# Changes to a nanobody against a CPCC domain protein

The target was a bacterial cysteine-rich CPCC domain-containing protein.

Target sequence: MTTPADCPDYPCRVCGYDLEEPPWGPDDASPSYLICDCCGAEAGLDDLDRAAATHYRDKWLADGASWFDPRARPPDWDVQAQLACVPPGFRAL

Starting nanobody, numbered sequentially along the chain: QVQLVESGGGLVQAGGSLRLSCAASGRTDLLAAMGWFRQAPGKERESVAAITLAGGSTHYADSVKGRFTISRDNSKNTVYLQMNSLKPEDTAVYYCAAGWATLIYEEKLYDYWGQGTQVTVSS

Every structure and binding effect described here was predicted by computation, and none was measured.

## Ala101 to His

The first mutant put histidine in place of the binder's Ala101, a CDR3 residue that rested against Leu61 on a target helix. Predicted binding was far weaker, and the starting design remained the current lead. No reliable placement on the target emerged, perhaps because the ring needed more room than the site offered.

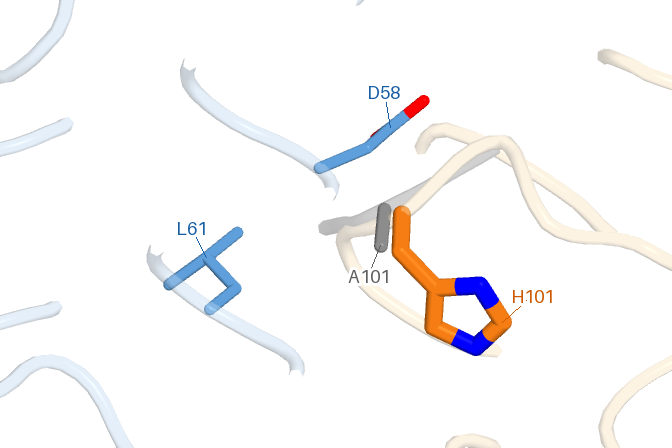
Ala101 to His near target Asp58 and Leu61, with the old side chain gray, the new one orange and target residues blue. In every panel, a dashed line is a polar contact in that particular model; the text goes by what most predictions agree on, which may be fewer bonds.

## Asp29 to Leu, Ala32 to Ser, Gly55 to Asn

In CDR1, Asp29 formed a salt bridge with target Arg91 and Ala32 grazed target Ala92, while Gly55 in CDR2 brushed target Leu93. With all three replaced, computed binding fell sharply and the binding geometry became uncertain. Losing the charge pair was a plausible cause, though the changes could not be separated.

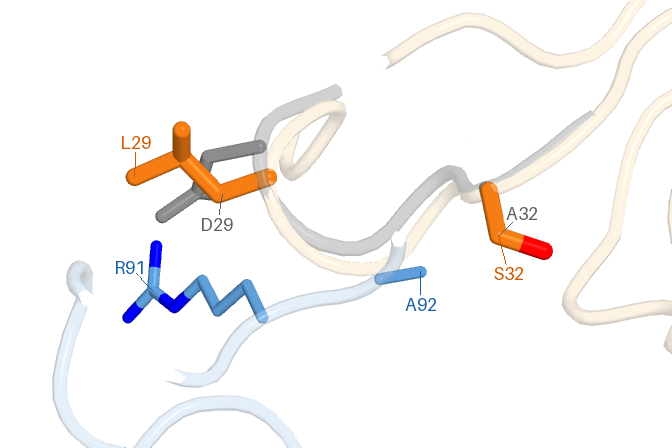
Asp29 to Leu and Ala32 to Ser, with target Arg91 and Ala92.

## Ala101 to Thr

The alanine against target Leu61 was next exchanged for threonine. Predicted binding was stronger, and this mutant became the current lead. Thr101 lay against both Asp58 and Leu61 of the target, although the binder's Trp100 lost its packing on target Leu61 and Val79. A small branched side chain probably filled space that alanine left empty, without the bulk of histidine.

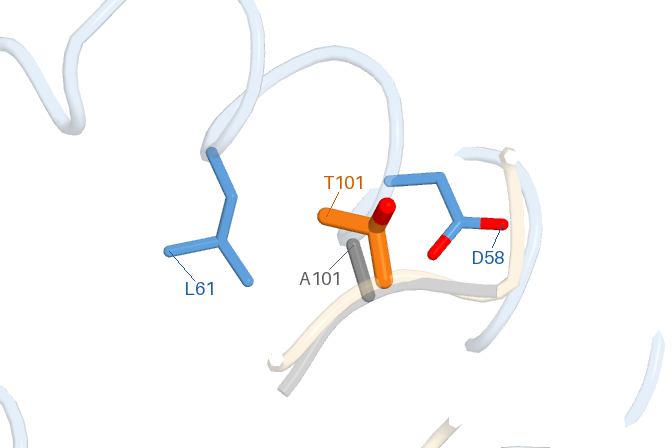
Ala101 to Thr beside target Asp58 and Leu61.

## Asp29 to Gln

Asp29, which had no consistent target contact in the current lead, became glutamine. The change was predicted to be very harmful, and the complex could not be modelled with confidence. The lead's contacts did not explain this, but the earlier salt bridge suggested that a negative charge near target Arg91 mattered even when the pairing was intermittent.

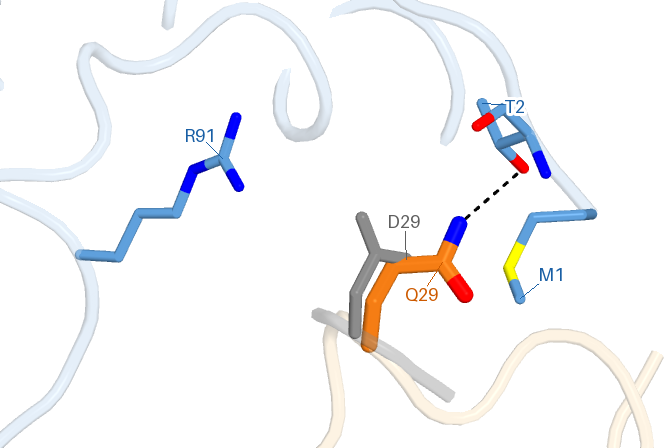
Asp29 to Gln, with target Met1, Thr2 and Arg91.

## Leu30 to Ile

Leu30 in CDR1, which lay on Leu83 and Ala84 of a second target helix, was swapped for its isomer. Computed binding went up, making this the current lead. Ile30 kept both contacts and added target Gln80, while the binder's Trp100 regained target Leu61 and Val79. Branching closer to the backbone apparently gave a better fit to the helix surface.

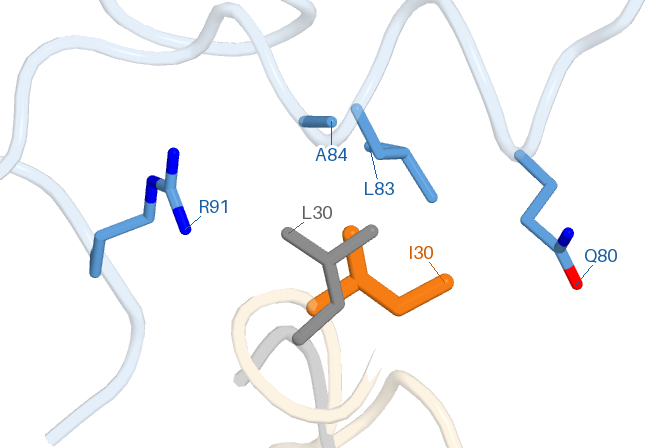
Leu30 to Ile among target Gln80, Leu83, Ala84 and Arg91.

## Trp100 to Leu, Lys108 to Glu, Tyr112 to Glu

Three CDR3 residues changed together. Trp100 was nestled against target Leu61, Val79, Gln80 and Leu83, Lys108 had no regular partner, and Tyr112 hydrogen-bonded to target Gln80.

The combination was predicted to be helpful and was carried forward as the current lead. Yet Leu100 only skimmed target Leu61, Gln80 and Leu83, Glu112 scarcely reached Gln80, and Glu108 made no lasting contact. These lighter contacts did not explain the gain, and no single change could be credited.

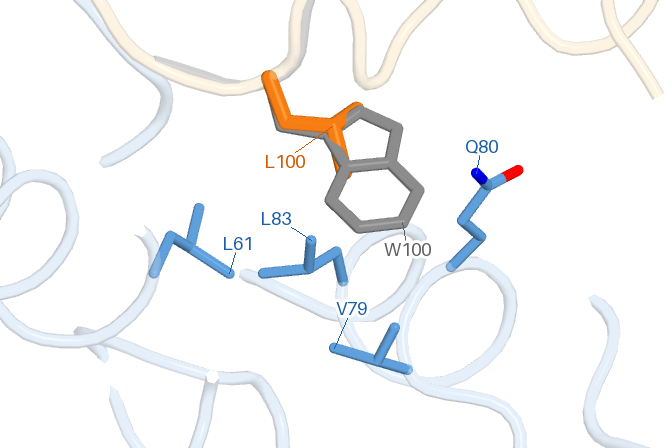
Trp100 to Leu, with target Leu61, Val79, Gln80 and Leu83.

## Ile30 to Leu, Thr101 to Ser, Glu108 to Lys

This mutant reversed two earlier changes and trimmed Thr101. Ile30 had covered target Gln80, Leu83 and Ala84, Thr101 had met target Asp58 and Leu61, and Glu108 had no steady partner. Predicted binding was much weaker, so the current lead stood.

Leu30 kept the same neighbours, Lys108 brushed target Ala62, and Ser101 traded packing for a hydrogen bond to target Asp58. Elsewhere, the binder's Leu100 settled against target Gln80 and its Arg27 left target Ala81. The missing threonine methyl group may have contributed, but it was not tested alone.

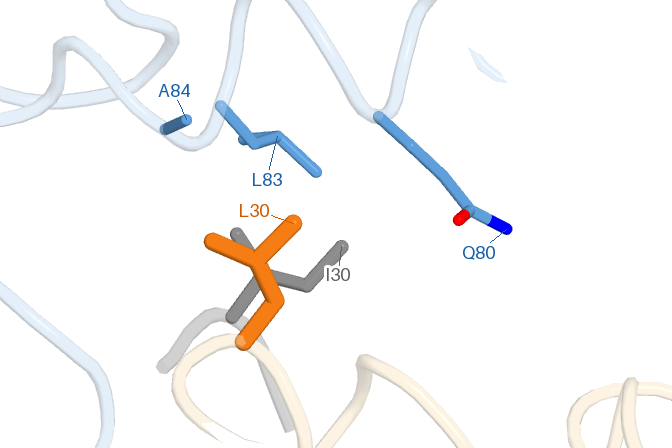
Ile30 to Leu beside target Gln80, Leu83 and Ala84.

## Gly55 to Ser

Gly55, by now joined to target Leu93 through a hydrogen bond between their backbones, was replaced with serine. Computed binding was essentially unchanged, and the current lead kept its glycine. Ser55 preserved that bond, added another to the Leu93 backbone and leaned against the residue. The extra bond may merely have replaced one with water.

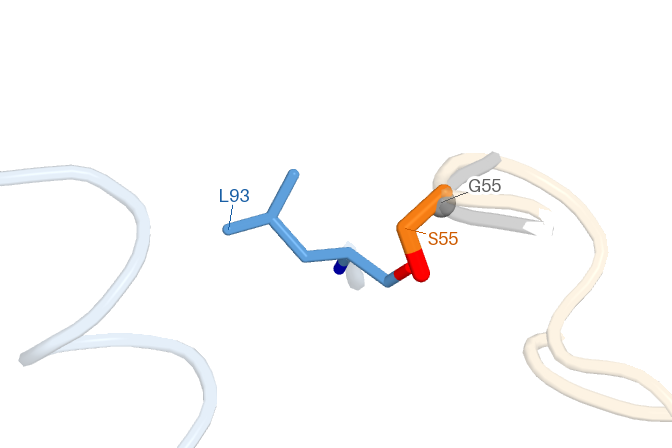
Gly55 to Ser next to target Leu93.

## Leu103 to Arg

Leu103 in CDR3 lay against target Asp58 and was changed to arginine. Computed binding dropped steeply. The nanobody shifted on the target, and Arg103 found no stable partner. Although its charge complemented aspartate, the position seemed to need leucine's compact nonpolar surface more.

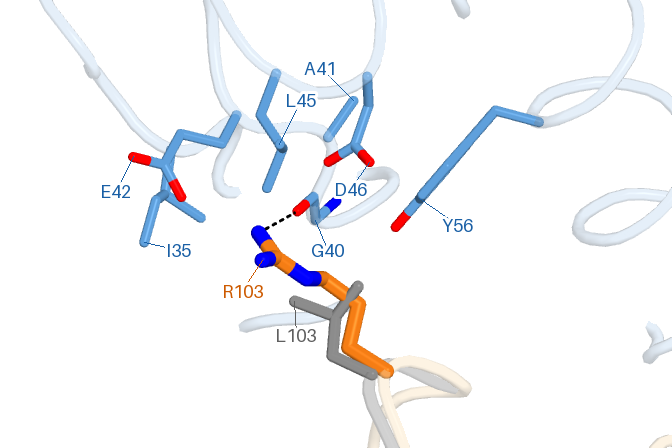
Leu103 to Arg, with target residues including Glu42, Leu45, Asp46 and Tyr56.

## Leu103 to Gly

The same leucine on target Asp58 was then reduced to glycine. This was predicted to be severely harmful, and no dependable arrangement of the two proteins was found. Glycine removed the packing surface and may also have loosened the loop.

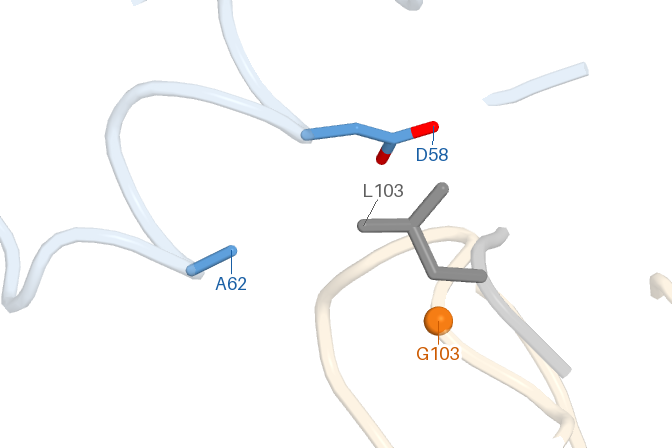
Leu103 to Gly, with target Asp58 and Ala62.

## Ala32 to Val, Thr101 to Asn, Leu109 to Gly

Before these changes, Ala32 grazed target Ala92, Thr101 sat on target Asp58 and Leu61, and Leu109 in CDR3 covered target Ala62. The mutant's predicted binding was far weaker and its position unresolved. Two nonpolar contacts along one helix had been altered at once, a possible cause, though valine could also have crowded its site.

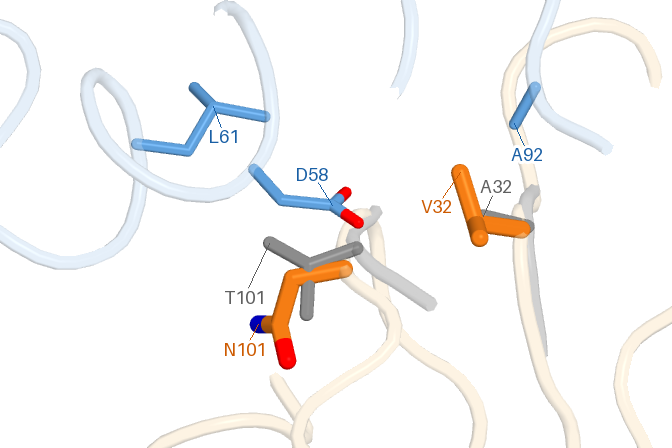
Thr101 to Asn and Ala32 to Val, with target Asp58, Leu61 and Ala92.

## Ile30 to Glu, Thr102 to Ser, Leu109 to Tyr

Ile30 rested on target Gln80, Leu83 and Ala84, and Leu109 on target Ala62. Thr102 in CDR3 hydrogen-bonded to target Asp58 through both backbone and side chain. Replacing all three sent computed binding far down and left no trustworthy model of the complex. A charge on the largely nonpolar patch under position 30 was one suspect among the three.

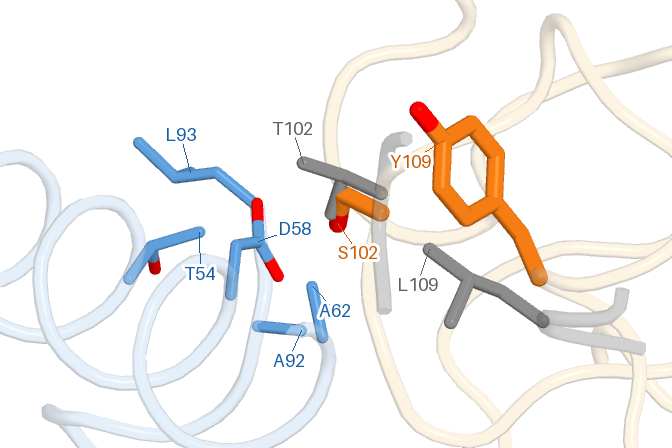
Thr102 to Ser and Leu109 to Tyr, with target residues including Thr54, Asp58 and Ala62.

## Arg27 to Leu, Leu100 to Tyr, Thr102 to Asn

Arg27 in CDR1 lay along target Gln80 and Ala81, Leu100 lightly touched target Leu61, Gln80 and Leu83, and Thr102 held target Asp58. Together the changes were predicted to be highly harmful, with the binder's placement in doubt. Asparagine might have disturbed the bonds to Asp58. Bulk at position 100 was a less obvious explanation, since tryptophan had fitted there earlier.

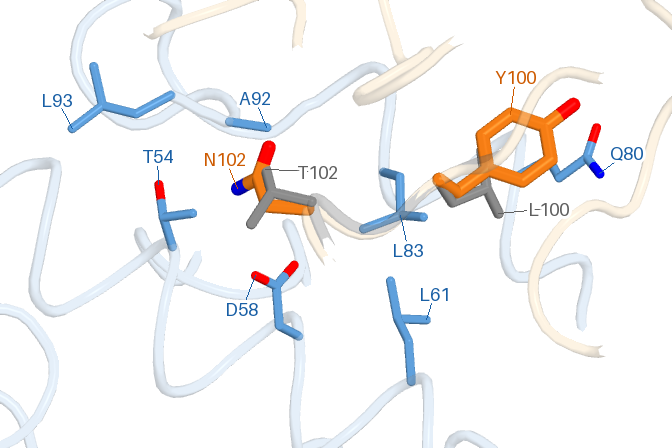
Thr102 to Asn and Leu100 to Tyr, with target residues including Asp58, Leu61, Gln80 and Leu83.

## Ile30 to Leu, Glu106 to Asp, Leu109 to Phe

Ile30 contacted target Gln80, Leu83 and Ala84, Glu106 in CDR3 had no persistent contact, and Leu109 met target Ala62. Predicted binding of the triple mutant was much weaker. The nanobody moved, none of the new residues held a steady contact, and its Arg27 lost target Ala81. Leu30 had been accommodated before, so the larger ring at 109 or the combination may have displaced the binder.

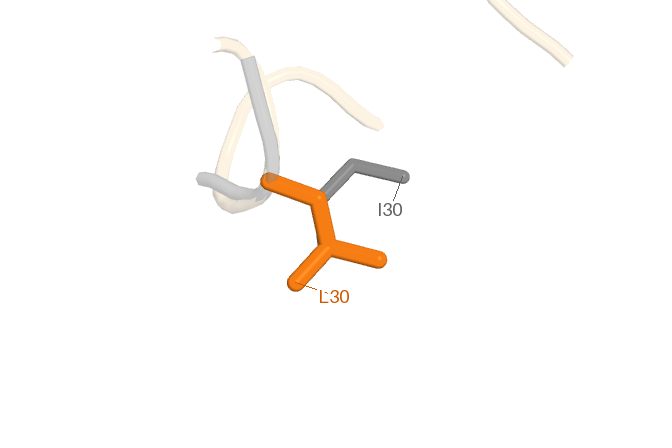
Close-up of the binder's Ile30 to Leu change.

## Asp29 to Arg

In the current lead, Asp29 again formed a salt bridge with target Arg91, and this mutant reversed its charge. Computed binding plunged, and no convincing complex was obtained. Repulsion between the arginines was likely, but the similar result with neutral glutamine suggested that losing aspartate was enough.

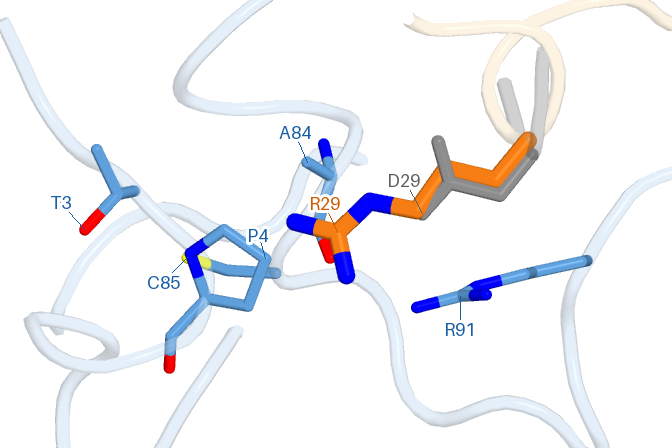
Asp29 to Arg, with target residues including Ala84, Cys85 and Arg91.

## Ala32 to Phe

Ala32, in only faint contact with target Ala92, was enlarged to phenylalanine. Predicted binding became far weaker and the binding mode unclear. The faint contact probably did not signal a cavity with room for a ring.

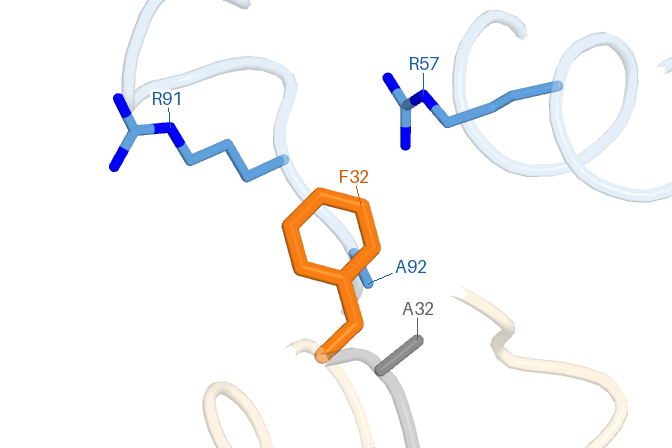
Ala32 to Phe near target Arg57, Arg91 and Ala92.

## Ala54 to Ile, Leu100 to Val, Thr101 to Ser

Ala54 in CDR2 leaned on target Leu93, Leu100 skimmed target Leu61, Gln80 and Leu83, and Thr101 abutted target Asp58 and Leu61. The three changes were predicted to do great harm, and the mutant could not be placed reliably. Crowding at Leu93 or thinner packing around Leu61 could each have been responsible.

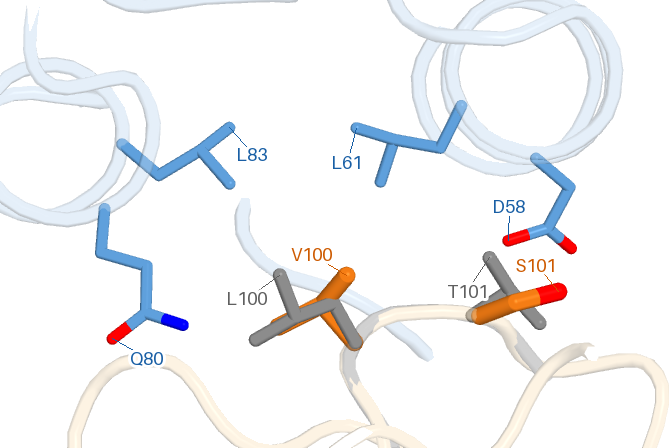
Thr101 to Ser and Leu100 to Val, with target Asp58, Leu61, Gln80 and Leu83.

## Ile30 to Leu, Thr101 to Phe, Leu109 to Tyr

These changes replaced Ile30 on target Gln80, Leu83 and Ala84, Thr101 on target Asp58 and Leu61, and Leu109 on target Ala62. Computed binding went down heavily, with no well-defined complex. A ring at 101 recalled the histidine mutant and suggested crowding, although the other changes may have shared in the loss.

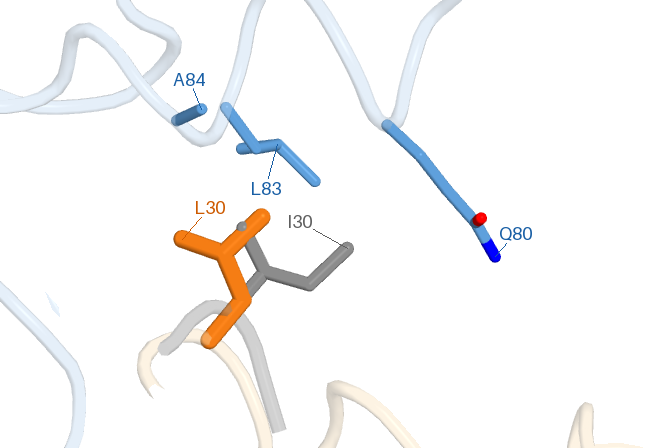
Ile30 to Leu, with target Gln80, Leu83 and Ala84.

## What the predictions favored

The best design carried Ala101 to Thr, Leu30 to Ile, and the joint changes Trp100 to Leu, Lys108 to Glu and Tyr112 to Glu. Its predicted binding was far stronger than that of the starting nanobody, and its interface was modelled with confidence.

Final sequence: QVQLVESGGGLVQAGGSLRLSCAASGRTDILAAMGWFRQAPGKERESVAAITLAGGSTHYADSVKGRFTISRDNSKNTVYLQMNSLKPEDTAVYYCAAGLTTLIYEEELYDEWGQGTQVTVSS

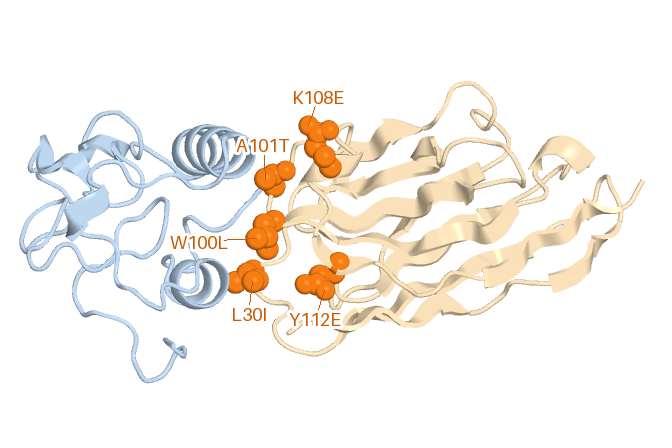
The final complex, with the target pale blue, the binder pale orange and side chains that differ from the start as orange spheres.

The predictions favored modest, closely fitting side chains on two target helices. Along the first, the binder's Thr101 and Leu103 packed around target Asp58, with Thr101 reaching Leu61, while Thr102 supplied hydrogen bonds to Asp58 and Leu109 covered target Ala62. Along the second, the binder's branched, nonpolar Ile30 fitted target Gln80, Leu83 and Ala84, beside Arg27 on target Gln80 and Ala81.

At the target's terminal loop, the predictions favored the binder's acidic Asp29 opposite Arg91 and a small residue at 32 near Ala92. The binder's Thr52 and Gly55 hydrogen-bonded to the backbone of target Leu93, with Ala54 packed alongside, and serine was tolerated at 55.

Single changes argued against rings at binder positions 32 and 101, against giving up the negative charge at 29, and against arginine or glycine at 103. Preferences at 27, 54, 100, 102 and 109 were less certain, because those positions changed only in combination.